Substitutions in a minibinder against a BolA family transcriptional regulator

The target, a BolA family transcriptional regulator from Hahellaceae, or possibly one domain of it: MNLNQLKARQDELQHINIITNEGDIYLVEAAFADHTELLVNDNGSPRTYAGVYHVKESLESLRIPAYKLVFDSPYEEI

The starting minibinder, 88 residues long: HKSIIEVEARGNKSALEMYNFLRRRVEKAMKEKGLEEDEEKITESAFYLALFVRGKISLKKLLENVSGFNPEMREIVIKVLLDLIKSQ

A model of the two together, with the target as the first chain:
Amino acid sequence: MNLNQLKARQDELQHINIITNEGDIYLVEAAFADHTELLVNDNGSPRTYAGVYHVKESLESLRIPAYKLVFDSPYEEI
Amino acid sequence: HKSIIEVEARGNKSALEMYNFLRRRVEKAMKEKGLEEDEEKITESAFYLALFVRGKISLKKLLENVSGFNPEMREIVIKVLLDLIKSQ
Repeated sequence: MNLNQLKARQDELQHINIITNEGDIYLVEAAFADHTELLVNDNGSPRTYAGVYHVKESLESLRIPAYKLVFDSPYEEI
Repeated sequence: HKSIIEVEARGNKSALEMYNFLRRRVEKAMKEKGLEEDEEKITESAFYLALFVRGKISLKKLLENVSGFNPEMREIVIKVLLDLIKSQ
């Protein structure tokens, strides 16, 4: 989903996942009751951020109930 | 208004264990300085410190991530970092 779609559906949100494995690139997932959706640009590519602050700044106008900071690792395909 | 902030590891138990250890150290350092509790800053500080200690980010990147913190919280992050270095 893109940012405009997220804004339109923000009342359905359970939380936002802020995900990194290398610590220099962050991805965002919108978590709903039964699924998660990756935040993407209008062209469908993953939307990336340089840090947690940038994610929170990008979403500051939304009513985000919770954030989860997620340690993701290329070595933990479990 | 602040959102609730939590930390999760997707099967990475060692990252979560390091985070929890560092979180306790951040909380202790804040208490020793008489700083008011700030759950968001405690969580973010411990998260960034865990990334640094695990070799995922550089010292420069750690300092950039906390550059927006108030000076007292930046001091806490640096104190915890120095204490870890001294502990060998």

The binder's first strand pairs with a target strand through backbone hydrogen bonds to Tyr67, Leu69 and Phe71. Side chains from that binder strand and the first two helices gather around target Leu69 and Phe71, while salt bridges reach target Glu29, Lys56 and Lys68.

All structures and binding changes here are computed, not measured. Each mutant is made from the baseline, the best design so far.

What does p.Glu44Trp/p.Tyr48Phe do in the binder's second helix?

Prediction: Modelled binding is about the same, and the baseline stays. Position 44 trades a salt bridge with target Lys56 for packing against Val52, Lys56 and Leu69, while Phe48 touches target Val52 as the tyrosine does. The added nonpolar contact may offset the lost charge pair.

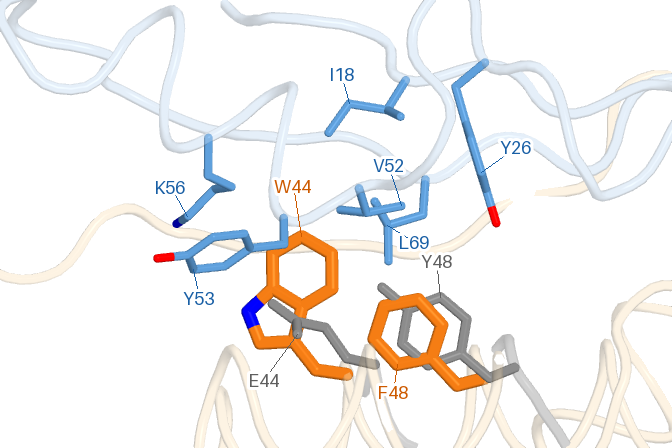
The p.Glu44Trp/p.Tyr48Phe substitutions, with old side chains gray, new ones orange, and target residues including Val52, Lys56 and Leu69 blue. Each close-up shows one of several predicted models, with close polar atoms joined by dashes; the text goes by what most predictions agree on, which may be fewer bonds.

How does p.Val7Ala/p.Arg10Leu/p.Lys61Asn, in the strand and third helix, fare?

Prediction: This mutant is expected to be a weaker binder and is dropped. It cannot be placed reliably on the target, so only the old contacts offer clues. Val7 touches target Leu69 and Phe71, Arg10 forms a salt bridge with target Glu29, and Lys61 hydrogen-bonds to the backbone of target Ala50. Disturbing any of these could be costly.

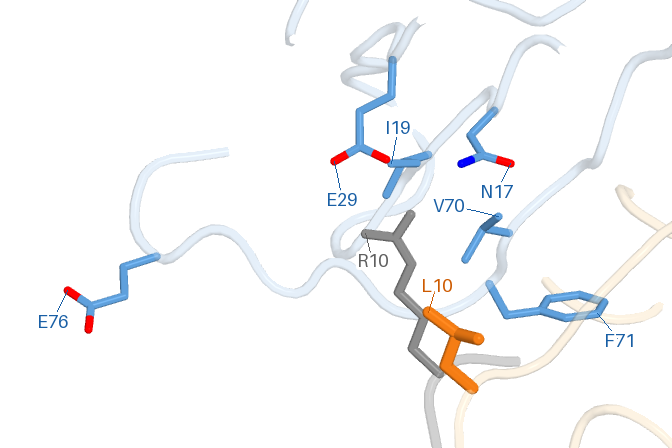
The p.Arg10Leu substitution near target Ile19, Glu29 and Val70.

What follows from p.Ser3Pro, in the loop before the strand?

Prediction: It is predicted to boost binding and becomes the baseline. Proline gives up serine's hydrogen bond to the backbone of target Ile64 but still rests against Tyr67, and binder Ile4 gains a backbone hydrogen bond with target Pro65. The rigid ring may steady the chain where strand pairing begins.

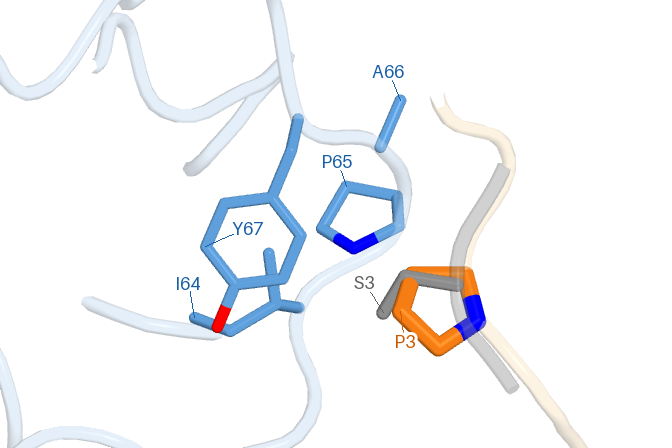
The p.Ser3Pro substitution beside target Ile64 through Tyr67.

Does p.Tyr19His, in the first helix, change anything?

Prediction: The modelled interaction gets weaker, so tyrosine stays. Both rings touch target Phe71, and contacts even appear elsewhere, so the contacts alone do not explain the result. Perhaps the smaller, more polar histidine covers Phe71 less well.

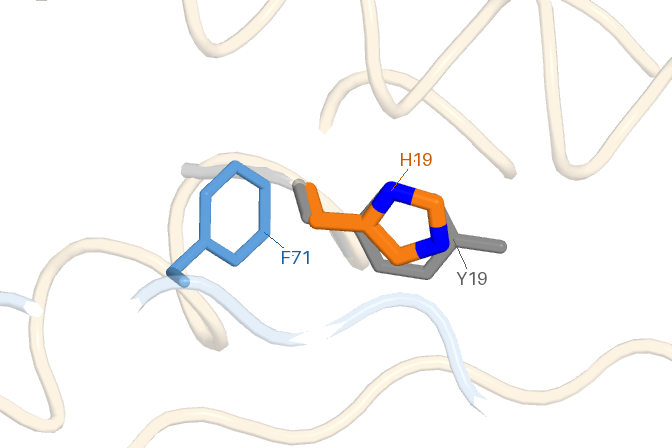
The p.Tyr19His substitution beside target Phe71.

What happens when p.Glu8Leu/p.Glu44Phe makes two acidic positions nonpolar?

Prediction: Predicted affinity is lower, and neither substitution is kept. In the strand, Leu8 preserves the backbone pairing but loses the salt bridge to target Lys68, which binder Glu6 takes up. Phe44 touches target Val52 instead of pairing with Lys56. Since the first mutant tolerates losing Glu44, position 8 is a plausible culprit, though it is not isolated.

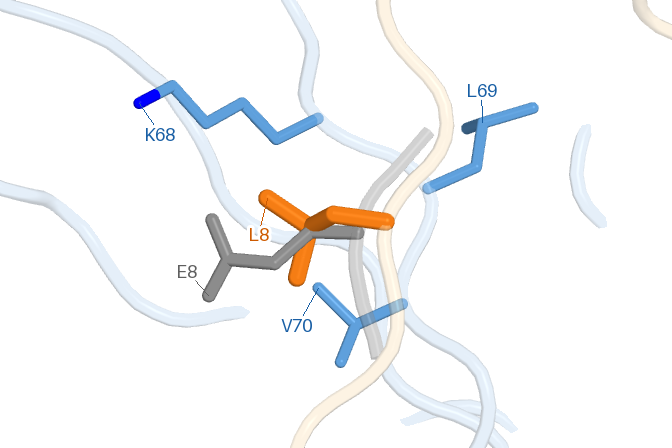
The p.Glu8Leu substitution with target Lys68, Leu69 and Val70.

What about p.Glu8Asp/p.Ala9Gly/p.Asn12Leu, in the strand and following loop?

Prediction: The mutant is predicted to bind more weakly and is set aside. The shorter Asp8 loses the salt bridge to target Lys68, Gly9 only grazes Phe71, and binder positions 8 and 10 lose their backbone bonds to Phe71. Leu12 gains contact with target Asp72, apparently too little to make up for the frayed pairing.

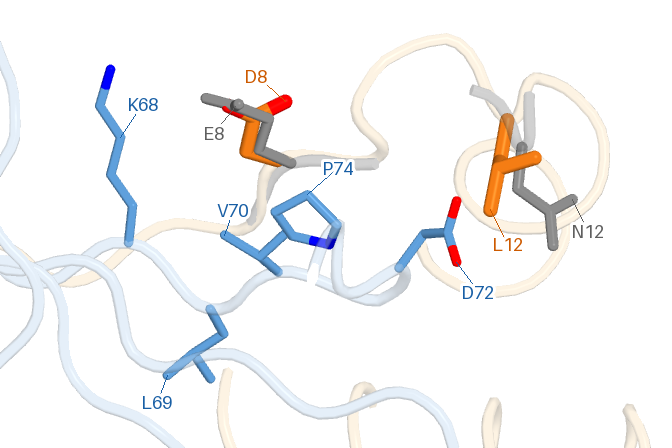
The p.Glu8Asp/p.Asn12Leu substitutions near target Lys68, Val70 and Asp72.

How does the design respond to p.Ile4Leu/p.Thr43Met/p.Leu51Thr?

Prediction: Modelled binding is far weaker, with no dependable arrangement of the complex, and the baseline stands. There, Ile4 pairs with the target strand, while in the second helix Thr43 skims target Leu69 and Leu51 lies against Thr20 and Phe71. A small polar threonine at 51 might open this hydrophobic cluster, but any of the substitutions could be responsible.

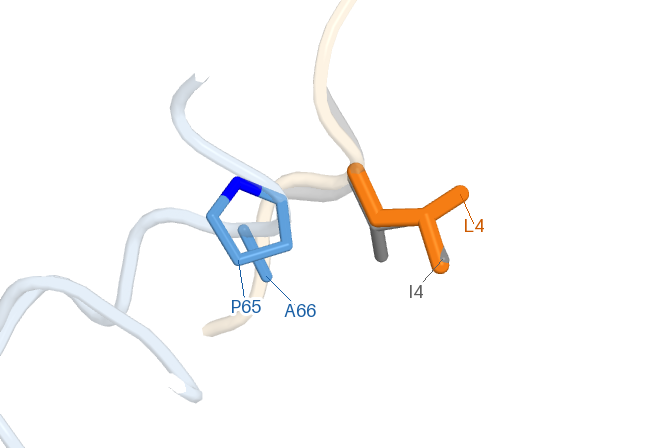
The p.Ile4Leu substitution beside target Pro65 and Ala66.

What does p.Ile4Val do by itself?

Prediction: Predicted affinity is essentially unchanged, and Ile4 remains. Valine makes the same backbone hydrogen bonds with target Pro65 and Tyr67. Both residues are beta-branched and suit a strand, and this position seems to act mainly through its backbone.

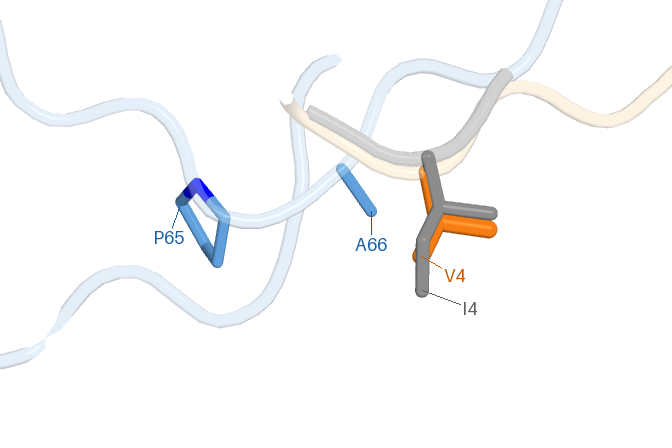
The p.Ile4Val substitution beside target Pro65 and Ala66.

What if the opening loop takes p.Pro3Arg?

Prediction: This is predicted to diminish binding, so proline stays. Arginine hardly reaches target Tyr67, and the backbone bond between binder Ile4 and target Pro65 disappears. That fits the idea that proline organizes the start of the strand.

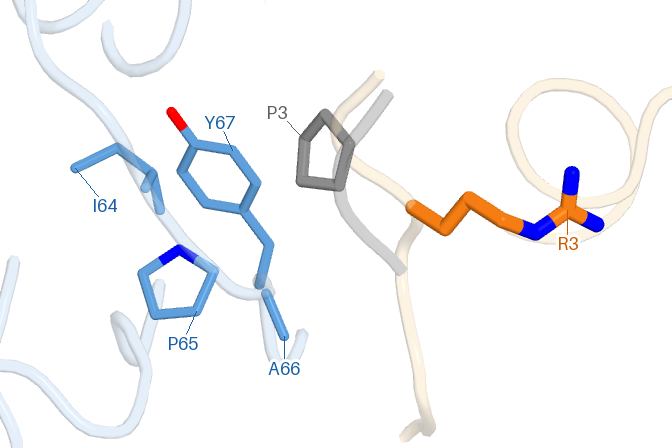
The p.Pro3Arg substitution near target Ile64 through Tyr67.

How does p.Ala15Met/p.Glu40Lys/p.Ile57Ser, spanning two helices and a loop, compare?

Prediction: The modelled interaction holds roughly level, and the mutant is not adopted. Met15 touches target Phe71, as alanine does. Lys40 loses the salt bridge to target Lys56, and Ser57 loses contact with Gly23, while the binder's own Lys56 meets target Glu22. Gains and losses may cancel, or each may be small.

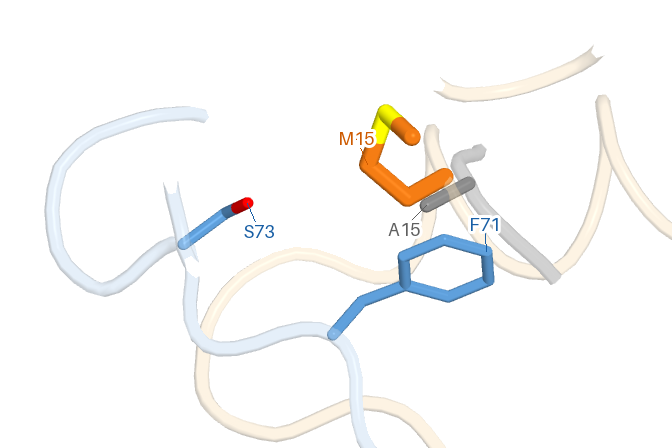
The p.Ala15Met substitution with target Phe71 and Ser73.

What is the effect of p.Ala9Tyr in the strand?

Prediction: The mutant is expected to be a much weaker binder and is discarded. Ala9 sits against target Phe71, but with tyrosine the binding geometry is uncertain. A large ring may not fit among the side chains already surrounding Phe71.

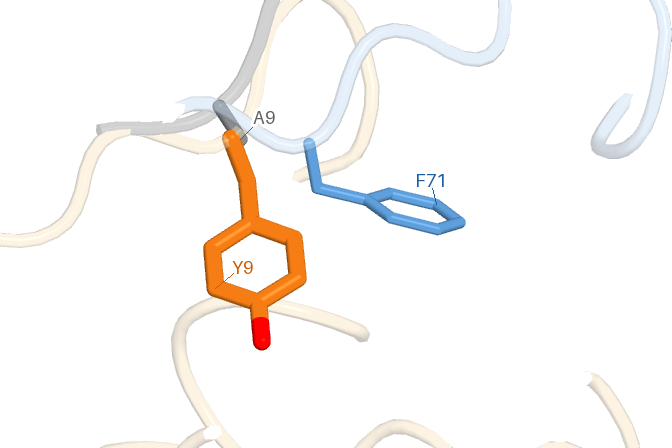
The p.Ala9Tyr substitution beside target Phe71.

And p.Ala9Ile at the same position?

Prediction: Predicted affinity is again far lower, so Ala9 stays. There is no trustworthy complex to inspect. Isoleucine is nonpolar and favors strands, which suggests that bulk is the problem in both mutants.

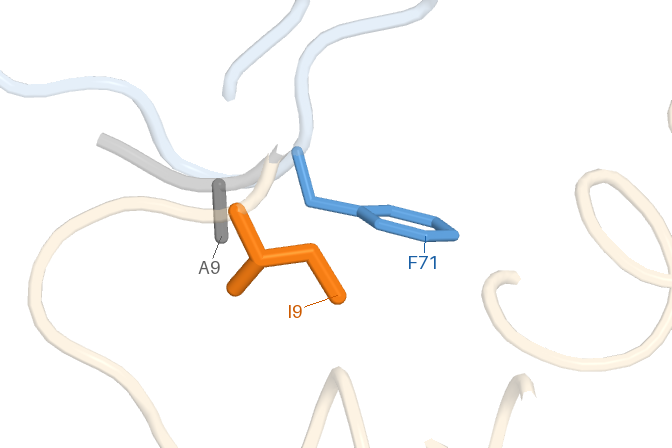
The p.Ala9Ile substitution beside target Phe71.

What does p.Ile5Trp do, earlier in that strand?

Prediction: The mutant is predicted to bind much more tightly and becomes the baseline. Isoleucine contacts only target Leu69, whereas tryptophan spreads across Val52, Lys56, Tyr67 and Leu69. Its broad ring probably fills space between the target's helix and strand. The gain comes despite binder Lys41 approaching the like-charged target Lys56.

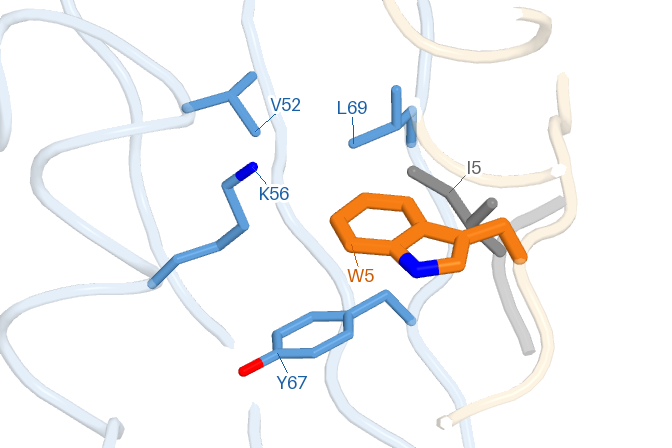
The p.Ile5Trp substitution among target Val52, Lys56, Tyr67 and Leu69.

With Trp5 in place, how does p.Asn12Ser/p.Glu44Val fare?

Prediction: The modelled interaction gets stronger, and both substitutions join the baseline. Ser12 adds a hydrogen bond to the loop's existing contact with target Glu76. Val44 stays against target Val52 but gives up the salt bridge to Lys56, and binder Phe69 now touches Val52 too. Either the hydrogen bond or more nonpolar surroundings for Val52 could account for the gain.

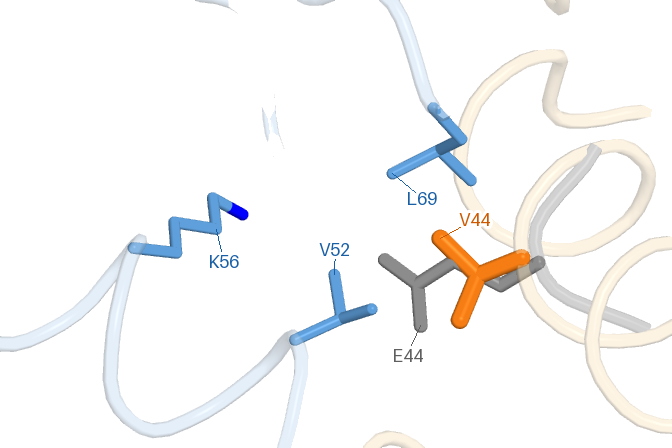
The p.Glu44Val substitution near target Val52, Lys56 and Leu69.

What comes of p.Ala15Met/p.Asn65Gln/p.Gly68Leu, in the first and third helices?

Prediction: This is expected to be a stronger binder and becomes the baseline. Leu68 settles against target Tyr53, which glycine scarcely reaches. Met15 keeps contact with target Phe71, and position 65 remains peripheral. The new nonpolar contact is an appealing explanation, though no mutant isolates it. Meanwhile Ser12 loses its hydrogen bond to target Glu76, and Val44 its contact with Val52.

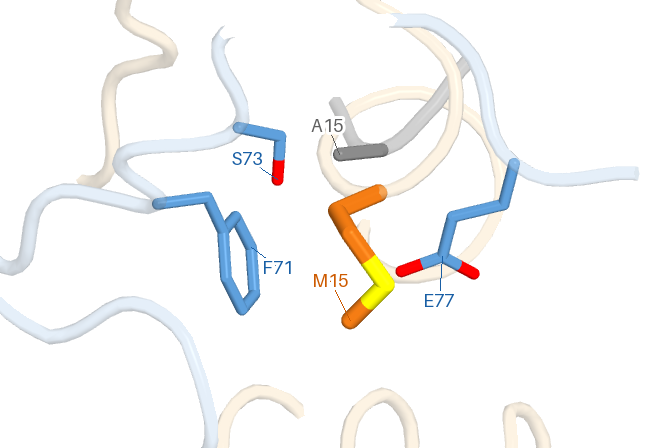
The p.Ala15Met substitution near target Phe71, Ser73 and Glu77.

What does p.Ile4Val do in this new setting?

Prediction: Computed binding stays about the same, so Ile4 is retained. Either residue pairs with the backbone of target Pro65 and Tyr67 and touches Ala66, so isoleucine's extra carbon appears to add little.

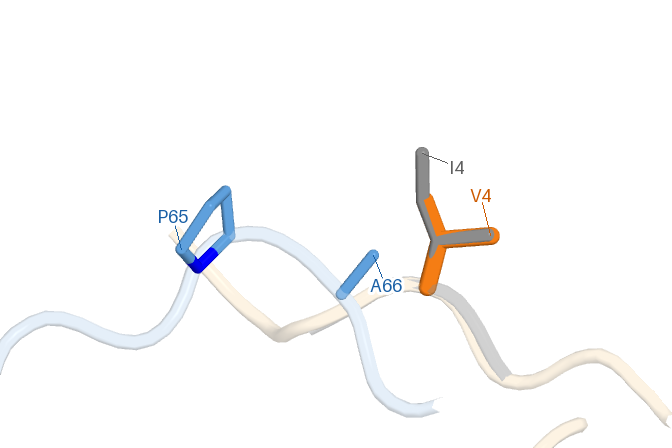
The p.Ile4Val substitution with target Pro65 and Ala66.

The best design overall carries p.Ser3Pro/p.Ile5Trp/p.Asn12Ser/p.Ala15Met/p.Glu44Val/p.Asn65Gln/p.Gly68Leu. It is predicted to bind far more tightly than the start, with a confidently modelled interface.

Its sequence: HKPIWEVEARGSKSMLEMYNFLRRRVEKAMKEKGLEEDEEKITVSAFYLALFVRGKISLKKLLEQVSLFNPEMREIVIKVLLDLIKSQ

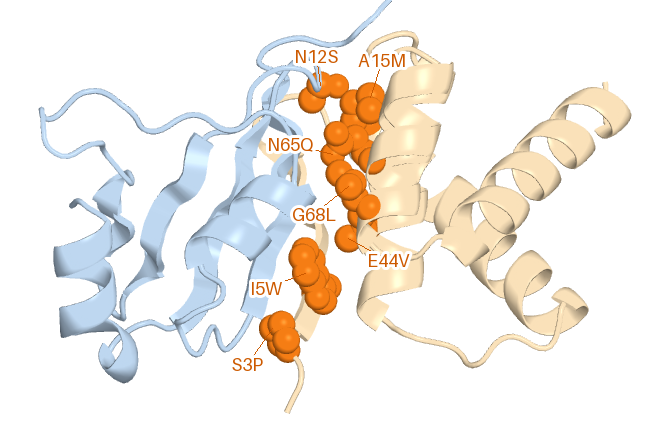
The whole final complex, with the target pale blue, the binder pale orange, and side chains that differ from the start as orange spheres.

Against this target, the predictions favor a binder strand paired along the target backbone from Pro65 to Ser73. Proline suits the entry at binder position 3, and isoleucine or valine serves at 4. The clearest single gain comes from a large aromatic, tryptophan, at 5, reaching target Val52, Tyr67 and Leu69. Position 9, by contrast, favors a small alanine.

Around target Phe71, the favored design keeps a largely nonpolar shell of binder Val7, Met15, Tyr19, Phe47 and Leu51, while Leu68 and Phe69 cover target Tyr53. Its charges complement the target's: binder Glu6 and Glu8 face Lys68, Arg10 faces Glu29, and Glu40 faces Lys56, although position 44 can do without its acid. The predictions argue against bulk at 9, histidine at 19 and arginine at 3. They also caution against replacing Glu8, Arg10 or Leu51, with less certainty because those positions change only alongside others.